User: My target is the solute binding protein of a Bifidobacterium ABC transporter system: MHARLRTISRAILTISLAVGLCGCGTSVNVSAPGQAKGPVMSIGVPADEPGVGWYHDGEYSGLSVEVAKYVAKVLGYGDEQLFFHSQTPATRLDRLDDGSVDFAMVTFAYDGGKNALEMDHTQTADGTRYEVSGPYLVARNQLLVRADDARRLPDVQSLDGRTVCTVAGEYSGEQLHDRHPRIKILQRADYSECSASLLVGQSDAIAGPQPILAGLRKDGGTRYLHLQEDSYGTQAFGIAVKADQRKLMELIDTALQQMVDDGAWDAQIDAMETELGMHVDLSLNPVTVARSQDDE

My starting minibinder is: MFRFFFRFSGDPKHAGFYFHPKQIRALVKALVERFGGLSPEERQKARELYEKIVELAQEGRKNPSPEIQAELDRLFEELDEILDK

Modelled complex:
Amino acid sequence: MHARLRTISRAILTISLAVGLCGCGTSVNVSAPGQAKGPVMSIGVPADEPGVGWYHDGEYSGLSVEVAKYVAKVLGYGDEQLFFHSQTPATRLDRLDDGSVDFAMVTFAYDGGKNALEMDHTQTADGTRYEVSGPYLVARNQLLVRADDARRLPDVQSLDGRTVCTVAGEYSGEQLHDRHPRIKILQRADYSECSASLLVGQSDAIAGPQPILAGLRKDGGTRYLHLQEDSYGTQAFGIAVKADQRKLMELIDTALQQMVDDGAWDAQIDAMETELGMHVDLSLNPVTVARSQDDE
Amino acid sequence: MFRFFFRFSGDPKHAGFYFHPKQIRALVKALVERFGGLSPEERQKARELYEKIVELAQEGRKNPSPEIQAELDRLFEELDEILDK
Repeated sequence: MHARLRTISRAILTISLAVGLCGCGTSVNVSAPGQAKGPVMSIGVPADEPGVGWYHDGEYSGLSVEVAKYVAKVLGYGDEQLFFHSQTPATRLDRLDDGSVDFAMVTFAYDGGKNALEMDHTQTADGTRYEVSGPYLVARNQLLVRADDARRLPDVQSLDGRTVCTVAGEYSGEQLHDRHPRIKILQRADYSECSASLLVGQSDAIAGPQPILAGLRKDGGTRYLHLQEDSYGTQAFGIAVKADQRKLMELIDTALQQMVDDGAWDAQIDAMETELGMHVDLSLNPVTVARSQDDE
Repeated sequence: MFRFFFRFSGDPKHAGFYFHPKQIRALVKALVERFGGLSPEERQKARELYEKIVELAQEGRKNPSPEIQAELDRLFEELDEILDK
């Protein structure tokens, strides 16, 4: 690599990133018939959850991204019509509120079991009302510890008096605090900050749902990170829409049920389990989220 | 540089003050590979630098400025140097 190439490469990289953004925005503005009222579908996704919602080198990947793509396809949007917006758990509703996304991939409190047909779809978080589809995955809330501490910190109660990193706006941290008030909370903006806090020794664990923690473990290496088998609660992965978009919420539920019924859900879960070295709890999944439309 | 941050946030008001995701992820990878080989003194310095980074990022999210972003970049470079020796 020549010195002039390094300088030019930085300039070229900057220009390439700008062109890539312009190309994506331009190509997806074509008007198309759609159930979200536009030529594109804009989707809020996590960006810092390896294997679940991950942004790397201009691409989004992971289970929640694949679920979003499947739902969008059922609603009549091809991949070239999708525009993803990164979010953290704390900011997950911001673009719904300002209208810059049509739906957002979220987690939420859920205790309805494997049948969500009677679920109250209306949610309120931080004073914001929204409708939620799903769940498309129910997970146990667990703790990720340093591997060197696995014998010393074997379960949730062993963290009493110790510091656990939580992510702002993520329900598993609130549930941890409510159920284990002697655990000290270190709050960070997203999961990679918690990974760094754990690895430098500022915290002794990371709180989160199992798939997200399994992603962090894979990203940090199973030599260094250990996922406790113990759990302290559950939560669900779902799809948030604006409060006045109940028809869109219902169409998304129909699409999620189709994903379960046609085997695409199983295929995506198998892929995630293989990638992350974990198993989804089949006593909690899959969830039935819609009825047959033919009986109406 | 600022345009790259803008893309990650997707919101001009917040663009400068999410972490540079590439920086924090590179830090996690470097910590995995190198932190255990540091002296106790170097480990303590790395922890102190990381705490400064987080505190400054929180301030930058509330009060965005190019000066905060430049200092975050400097702190990440200093931390990377400790990890690289």

How does it sit?

Reply: Binder helix 1 lays I24, V28, L31, V32 and F35 along the target's helical stretch from S192 to V200, while binder R25 reaches target D48. Helix 2 meets the same stretch and nearby target R188 and Q202. All structures and binding outcomes here are computed, so experiments could show something different.

User: Binder L31, in helix 1, rests against target A196, L199 and V200. Does L31F make this a better binder?

Reply: No, it is predicted to be far worse. No reliable bound arrangement emerges, perhaps because the rigid ring is too bulky for a patch that accommodates leucine.

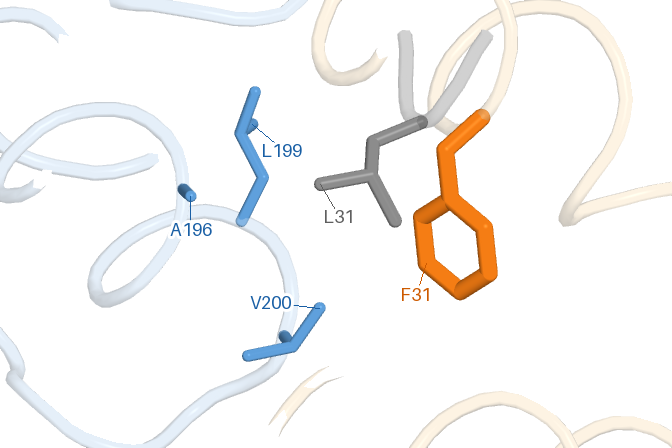
L31F beside target A196, L199 and V200, with the old side chain gray, the new one orange and target residues blue. Throughout, dashed lines are the polar contacts of just the one model drawn; a bond that most other predictions lack is treated as absent in the text.

User: Binder E51, in helix 2, hydrogen-bonds to target Q202. Is E51F worth synthesizing for tighter binding?

Reply: No, it is expected to bind much worse. Its placement is uncertain, but phenylalanine cannot keep that hydrogen bond and may suit this polar spot poorly.

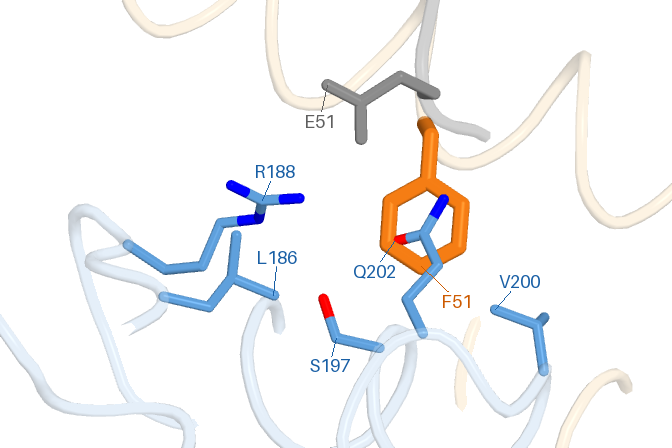
E51F overlaid on the earlier pose, near target R188, S197 and Q202.

User: Binder loop residue F4 touches target L17. Does F4V make the association less stable?

Reply: Yes, predicted stability falls. Valine makes no lasting contact, probably for lack of reach. The binder shifts, bringing its H14 against target T91 but breaking the bond from its E51 to target Q202.

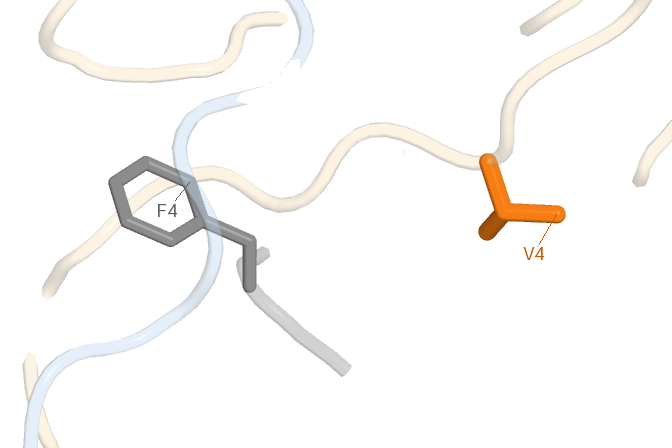
F4V with the old binder overlaid on the new pose and no target residue close enough to draw.

User: Binder loop residue R7 has no steady partner. Y50, in helix 2, hydrogen-bonds to the target's E193 backbone and touches A196 and S197. Does R7D+Y50F leave affinity intact?

Reply: No, predicted affinity drops sharply, with no dependable pose. The charge reversal, the lost hydroxyl or both could be responsible.

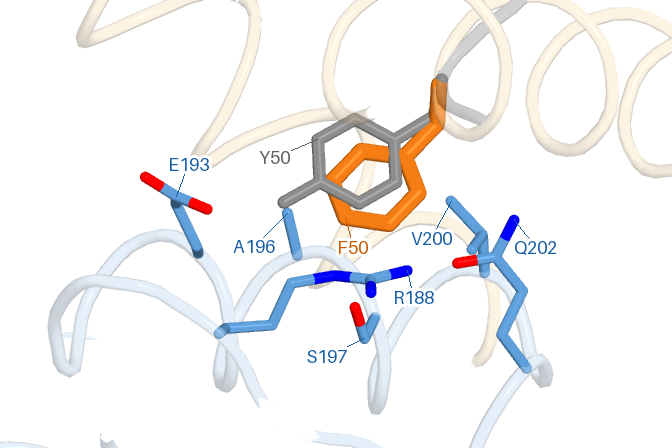
Y50F overlaid on the earlier pose, near target E193, A196 and S197.

User: Binder R47, in helix 2, lies against target V200 and hydrogen-bonds to that residue's backbone, while its own backbone bonds to target Q202. Does R47K make a better binder?

Reply: Yes, it is predicted to, and it becomes the working design. Lysine nestles against target V200 and G201. The pose shifts so that binder F17 meets target D48 and D190, and binder Y18 meets target R188, although binder E51 and R61 lose their links to target Q202 and E193. The smaller, still positive side chain may let helix 1 settle more favorably.

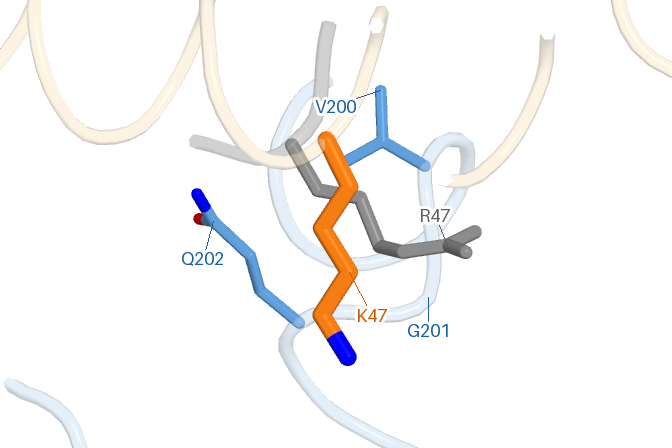
R47K beside target V200, G201 and Q202.

User: Binder H20 and E33, in helix 1, have no consistent target contacts. Is H20Y+E33I worth synthesizing?

Reply: No, modelled binding is far worse, and the binder finds no convincing position. The old contacts don't explain why.

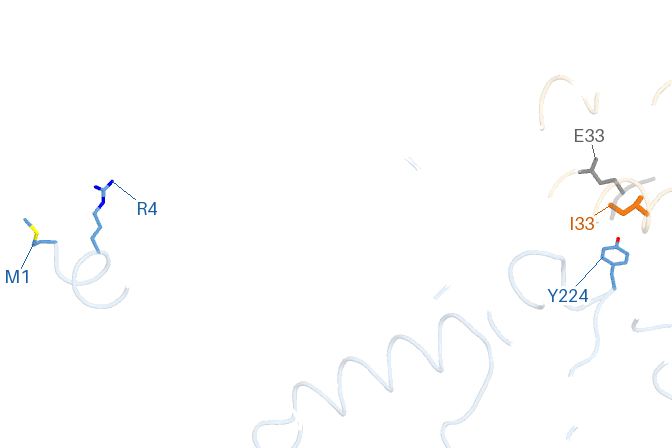
E33I beside target M1, R4 and Y224.

User: In helix 1, binder Y18 touches target R188, A189 and E193, with a backbone hydrogen bond to E193. Binder R25 forms a salt bridge with target D48, bonds to the A47 and Y55 backbones, and leans on W54. Does Y18E+R25E destabilize the association?

Reply: Yes, greatly, according to the prediction, which gives no trustworthy pose. Two new acids near target D48 and E193 probably cause repulsion, though this round cannot separate their effects.

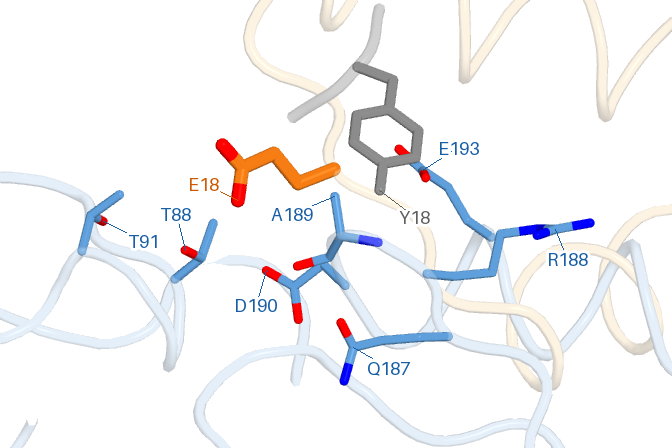
Y18E overlaid on the earlier pose, near target R188, A189 and E193.

User: Binder R25 holds that network around target D48, while K29, a helical turn along, only grazes target D219. Does R25V+K29L leave affinity intact?

Reply: No, computed affinity falls steeply and the placement is unresolved. Both edits remove positive charges near target acids, a plausible cost, but neither is isolated here.

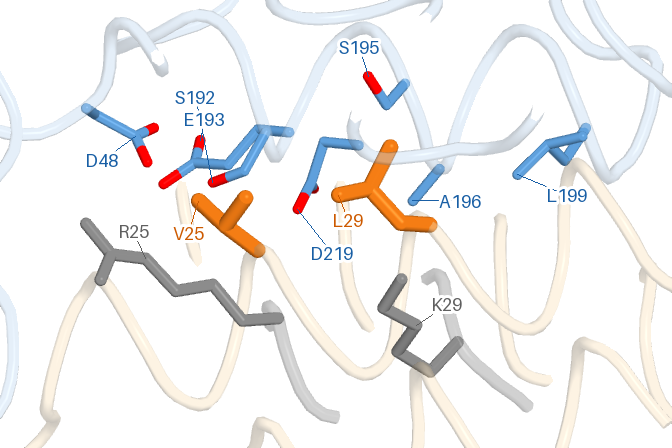
R25V+K29L overlaid on the earlier pose, near target D48 and D219.

User: Binder Y50 bonds to the target's E193 backbone and now touches A196, S197, V200 and Q202. Does Y50F alone improve the binder?

Reply: No, it is predicted to be much worse, without a reliable pose. Only the hydroxyl is removed, suggesting that this particular working design depends on its hydrogen bond.

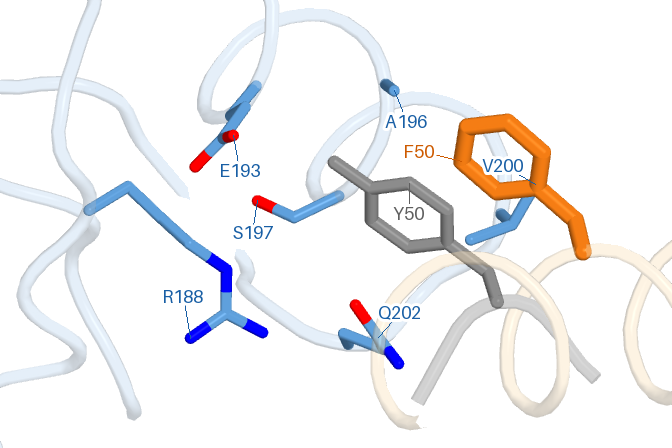
Y50F beside target E193, A196, S197 and Q202.

User: Binder V32, in helix 1, sits against target G220 and Y224. Is V32A worth synthesizing?

Reply: Yes, likely so: predicted binding improves, and V32A joins R47K in the working design. Alanine contacts target L199 and Y224, and its small size may ease the helix into place. As the pose shifts, binder E33 gains target Y224 and binder H14 gains target D94 and R95. Binder F17 and Y18 give up the contacts with target D48, D190 and R188.

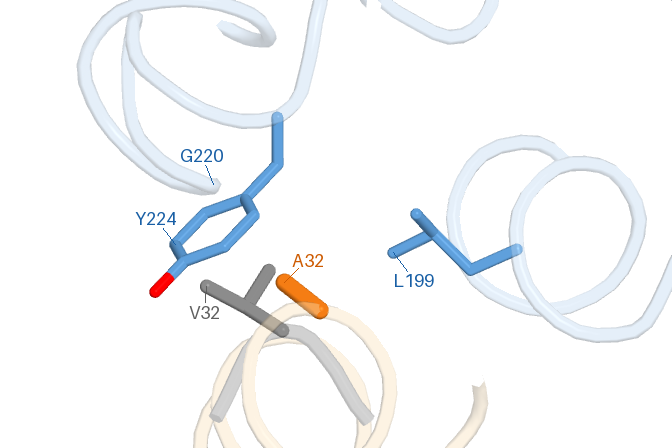
V32A beside target L199, G220 and Y224.

User: Binder K47 now touches target V200 and Q202, and binder E51 just brushes Q202. Does K47Q+E51Y make the association less stable?

Reply: Yes, it is predicted to be far less stable, with no clear docking position. Together with E51F, this suggests aromatic rings suit position 51 poorly, although losing the charge at 47 may contribute.

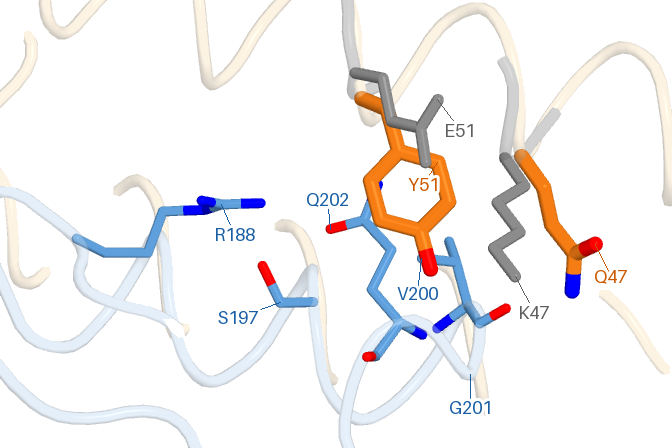
K47Q+E51Y overlaid on the earlier pose, near target R188, V200 and Q202.

User: Binder K29 now forms a salt bridge with target D219 and hydrogen-bonds to its backbone. Does K29L leave affinity intact?

Reply: No, expected affinity drops a long way. The binder adopts a different pose in which leucine hardly reaches target D219. Leucine can make neither polar interaction, which likely explains the loss.

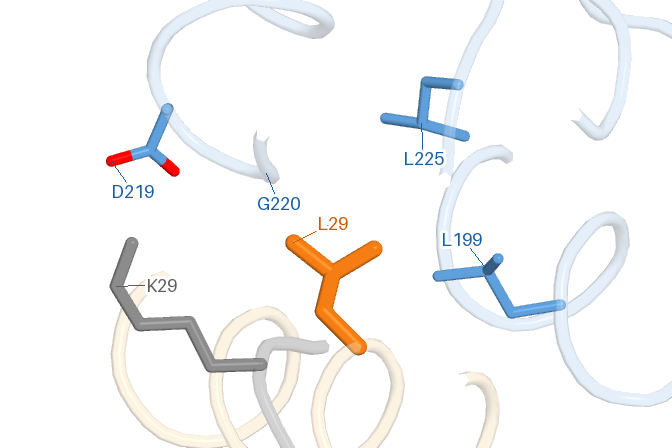
K29L beside target L199, D219 and G220.

User: In helix 1, binder F19 lies against target E193, and binder P21 skims target Y55. Does F19Q+P21F make a better binder?

Reply: Yes, the prediction improves, and both edits enter the working design. Q19 has no steady partner, while F21 covers target A47 and D48. In the shifted pose, binder Y18 touches target Y55 and hydrogen-bonds to D57, binder H20 bonds to target D190, and binder H14 leaves target D94 and R95. The new ring may fill space that proline leaves empty, but neither edit can be credited alone.

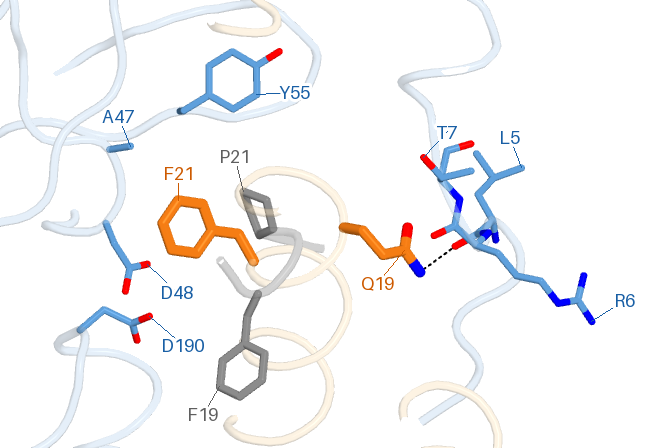
F19Q+P21F beside target A47, D48, Y55 and D190.

User: Also in helix 1, binder F17 contacts target S86 and T88, and binder V28 contacts target S195 and A196. Is F17L+V28I worth synthesizing?

Reply: Probably not; predicted binding looks unchanged, so the working design stays. L17 only grazes target S86, while I28 adds target S192. Among other shifts, binder E51 gains a salt bridge to target R188, and binder H20 and I24 lose interactions with target E193. Gains and losses may cancel.

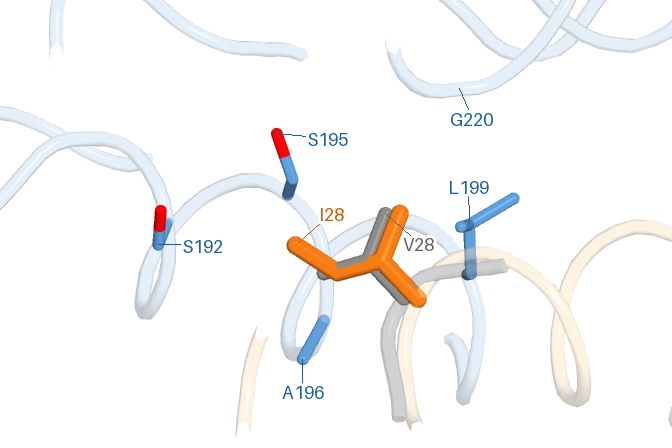
V28I beside target S192, S195 and A196.

User: Binder F17 still touches target S86 and T88, while binder Y50 bonds to the target's E193 backbone and touches A196, S197 and Q202. Does F17L+Y50F destabilize the association?

Reply: No, computed stability is about the same, and neither edit is kept. L17 brushes target S86, and F50 keeps the ring contacts without the hydrogen bond. Binder K47 and E51 trade target Q202 for V200 and an R188 salt bridge, respectively. The hydroxyl seems less important than before, possibly because helix 1 is now better anchored, though F17L could play a part.

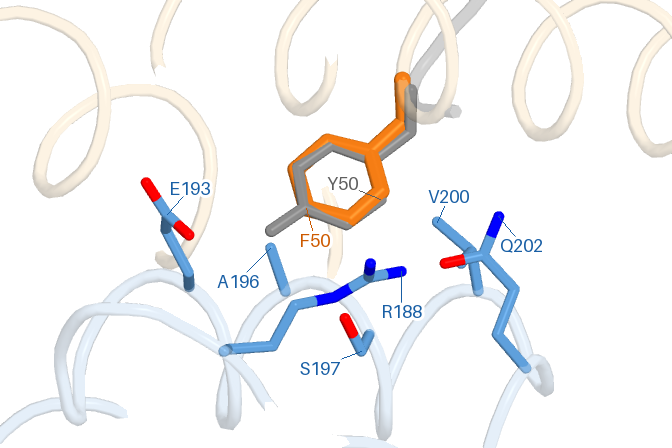
Y50F beside target R188, E193, A196 and Q202.

User: Which design comes out best?

Reply: V32A+R47K+F19Q+P21F is predicted to bind far better than the start, with a confidently modelled interface: MFRFFFRFSGDPKHAGFYQHFKQIRALVKALAERFGGLSPEERQKAKELYEKIVELAQEGRKNPSPEIQAELDRLFEELDEILDK

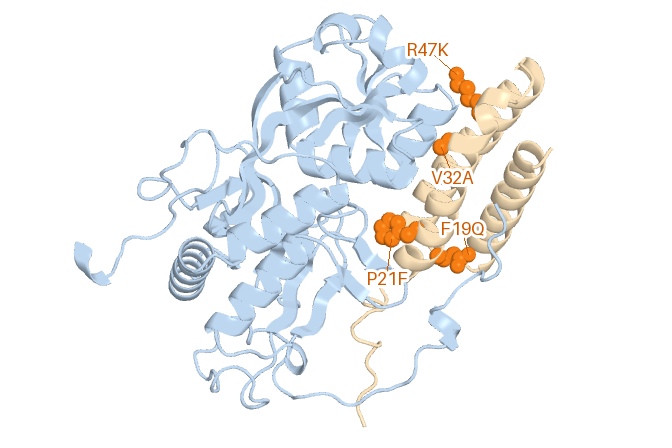
The final complex, with the target pale blue, the binder pale orange and changed side chains as orange spheres.

User: What does this target want from a binder?

Reply: The predictions favor a hydrophobic face of binder I24, V28, L31, A32 and F35 along target S192 to V200, with leucine rather than phenylalanine at 31 and a small residue at 32. They favor positive side chains at binder 25 and 29, facing target D48 and D219, and lysine over arginine at 47. A ring at binder 21 is favored alongside Q19, and tyrosine is the safer choice at 50, though the need for its hydroxyl depends on context. They argue against shrinking binder F4, placing aromatics at 51, or stripping the positive charges that face the target's acids.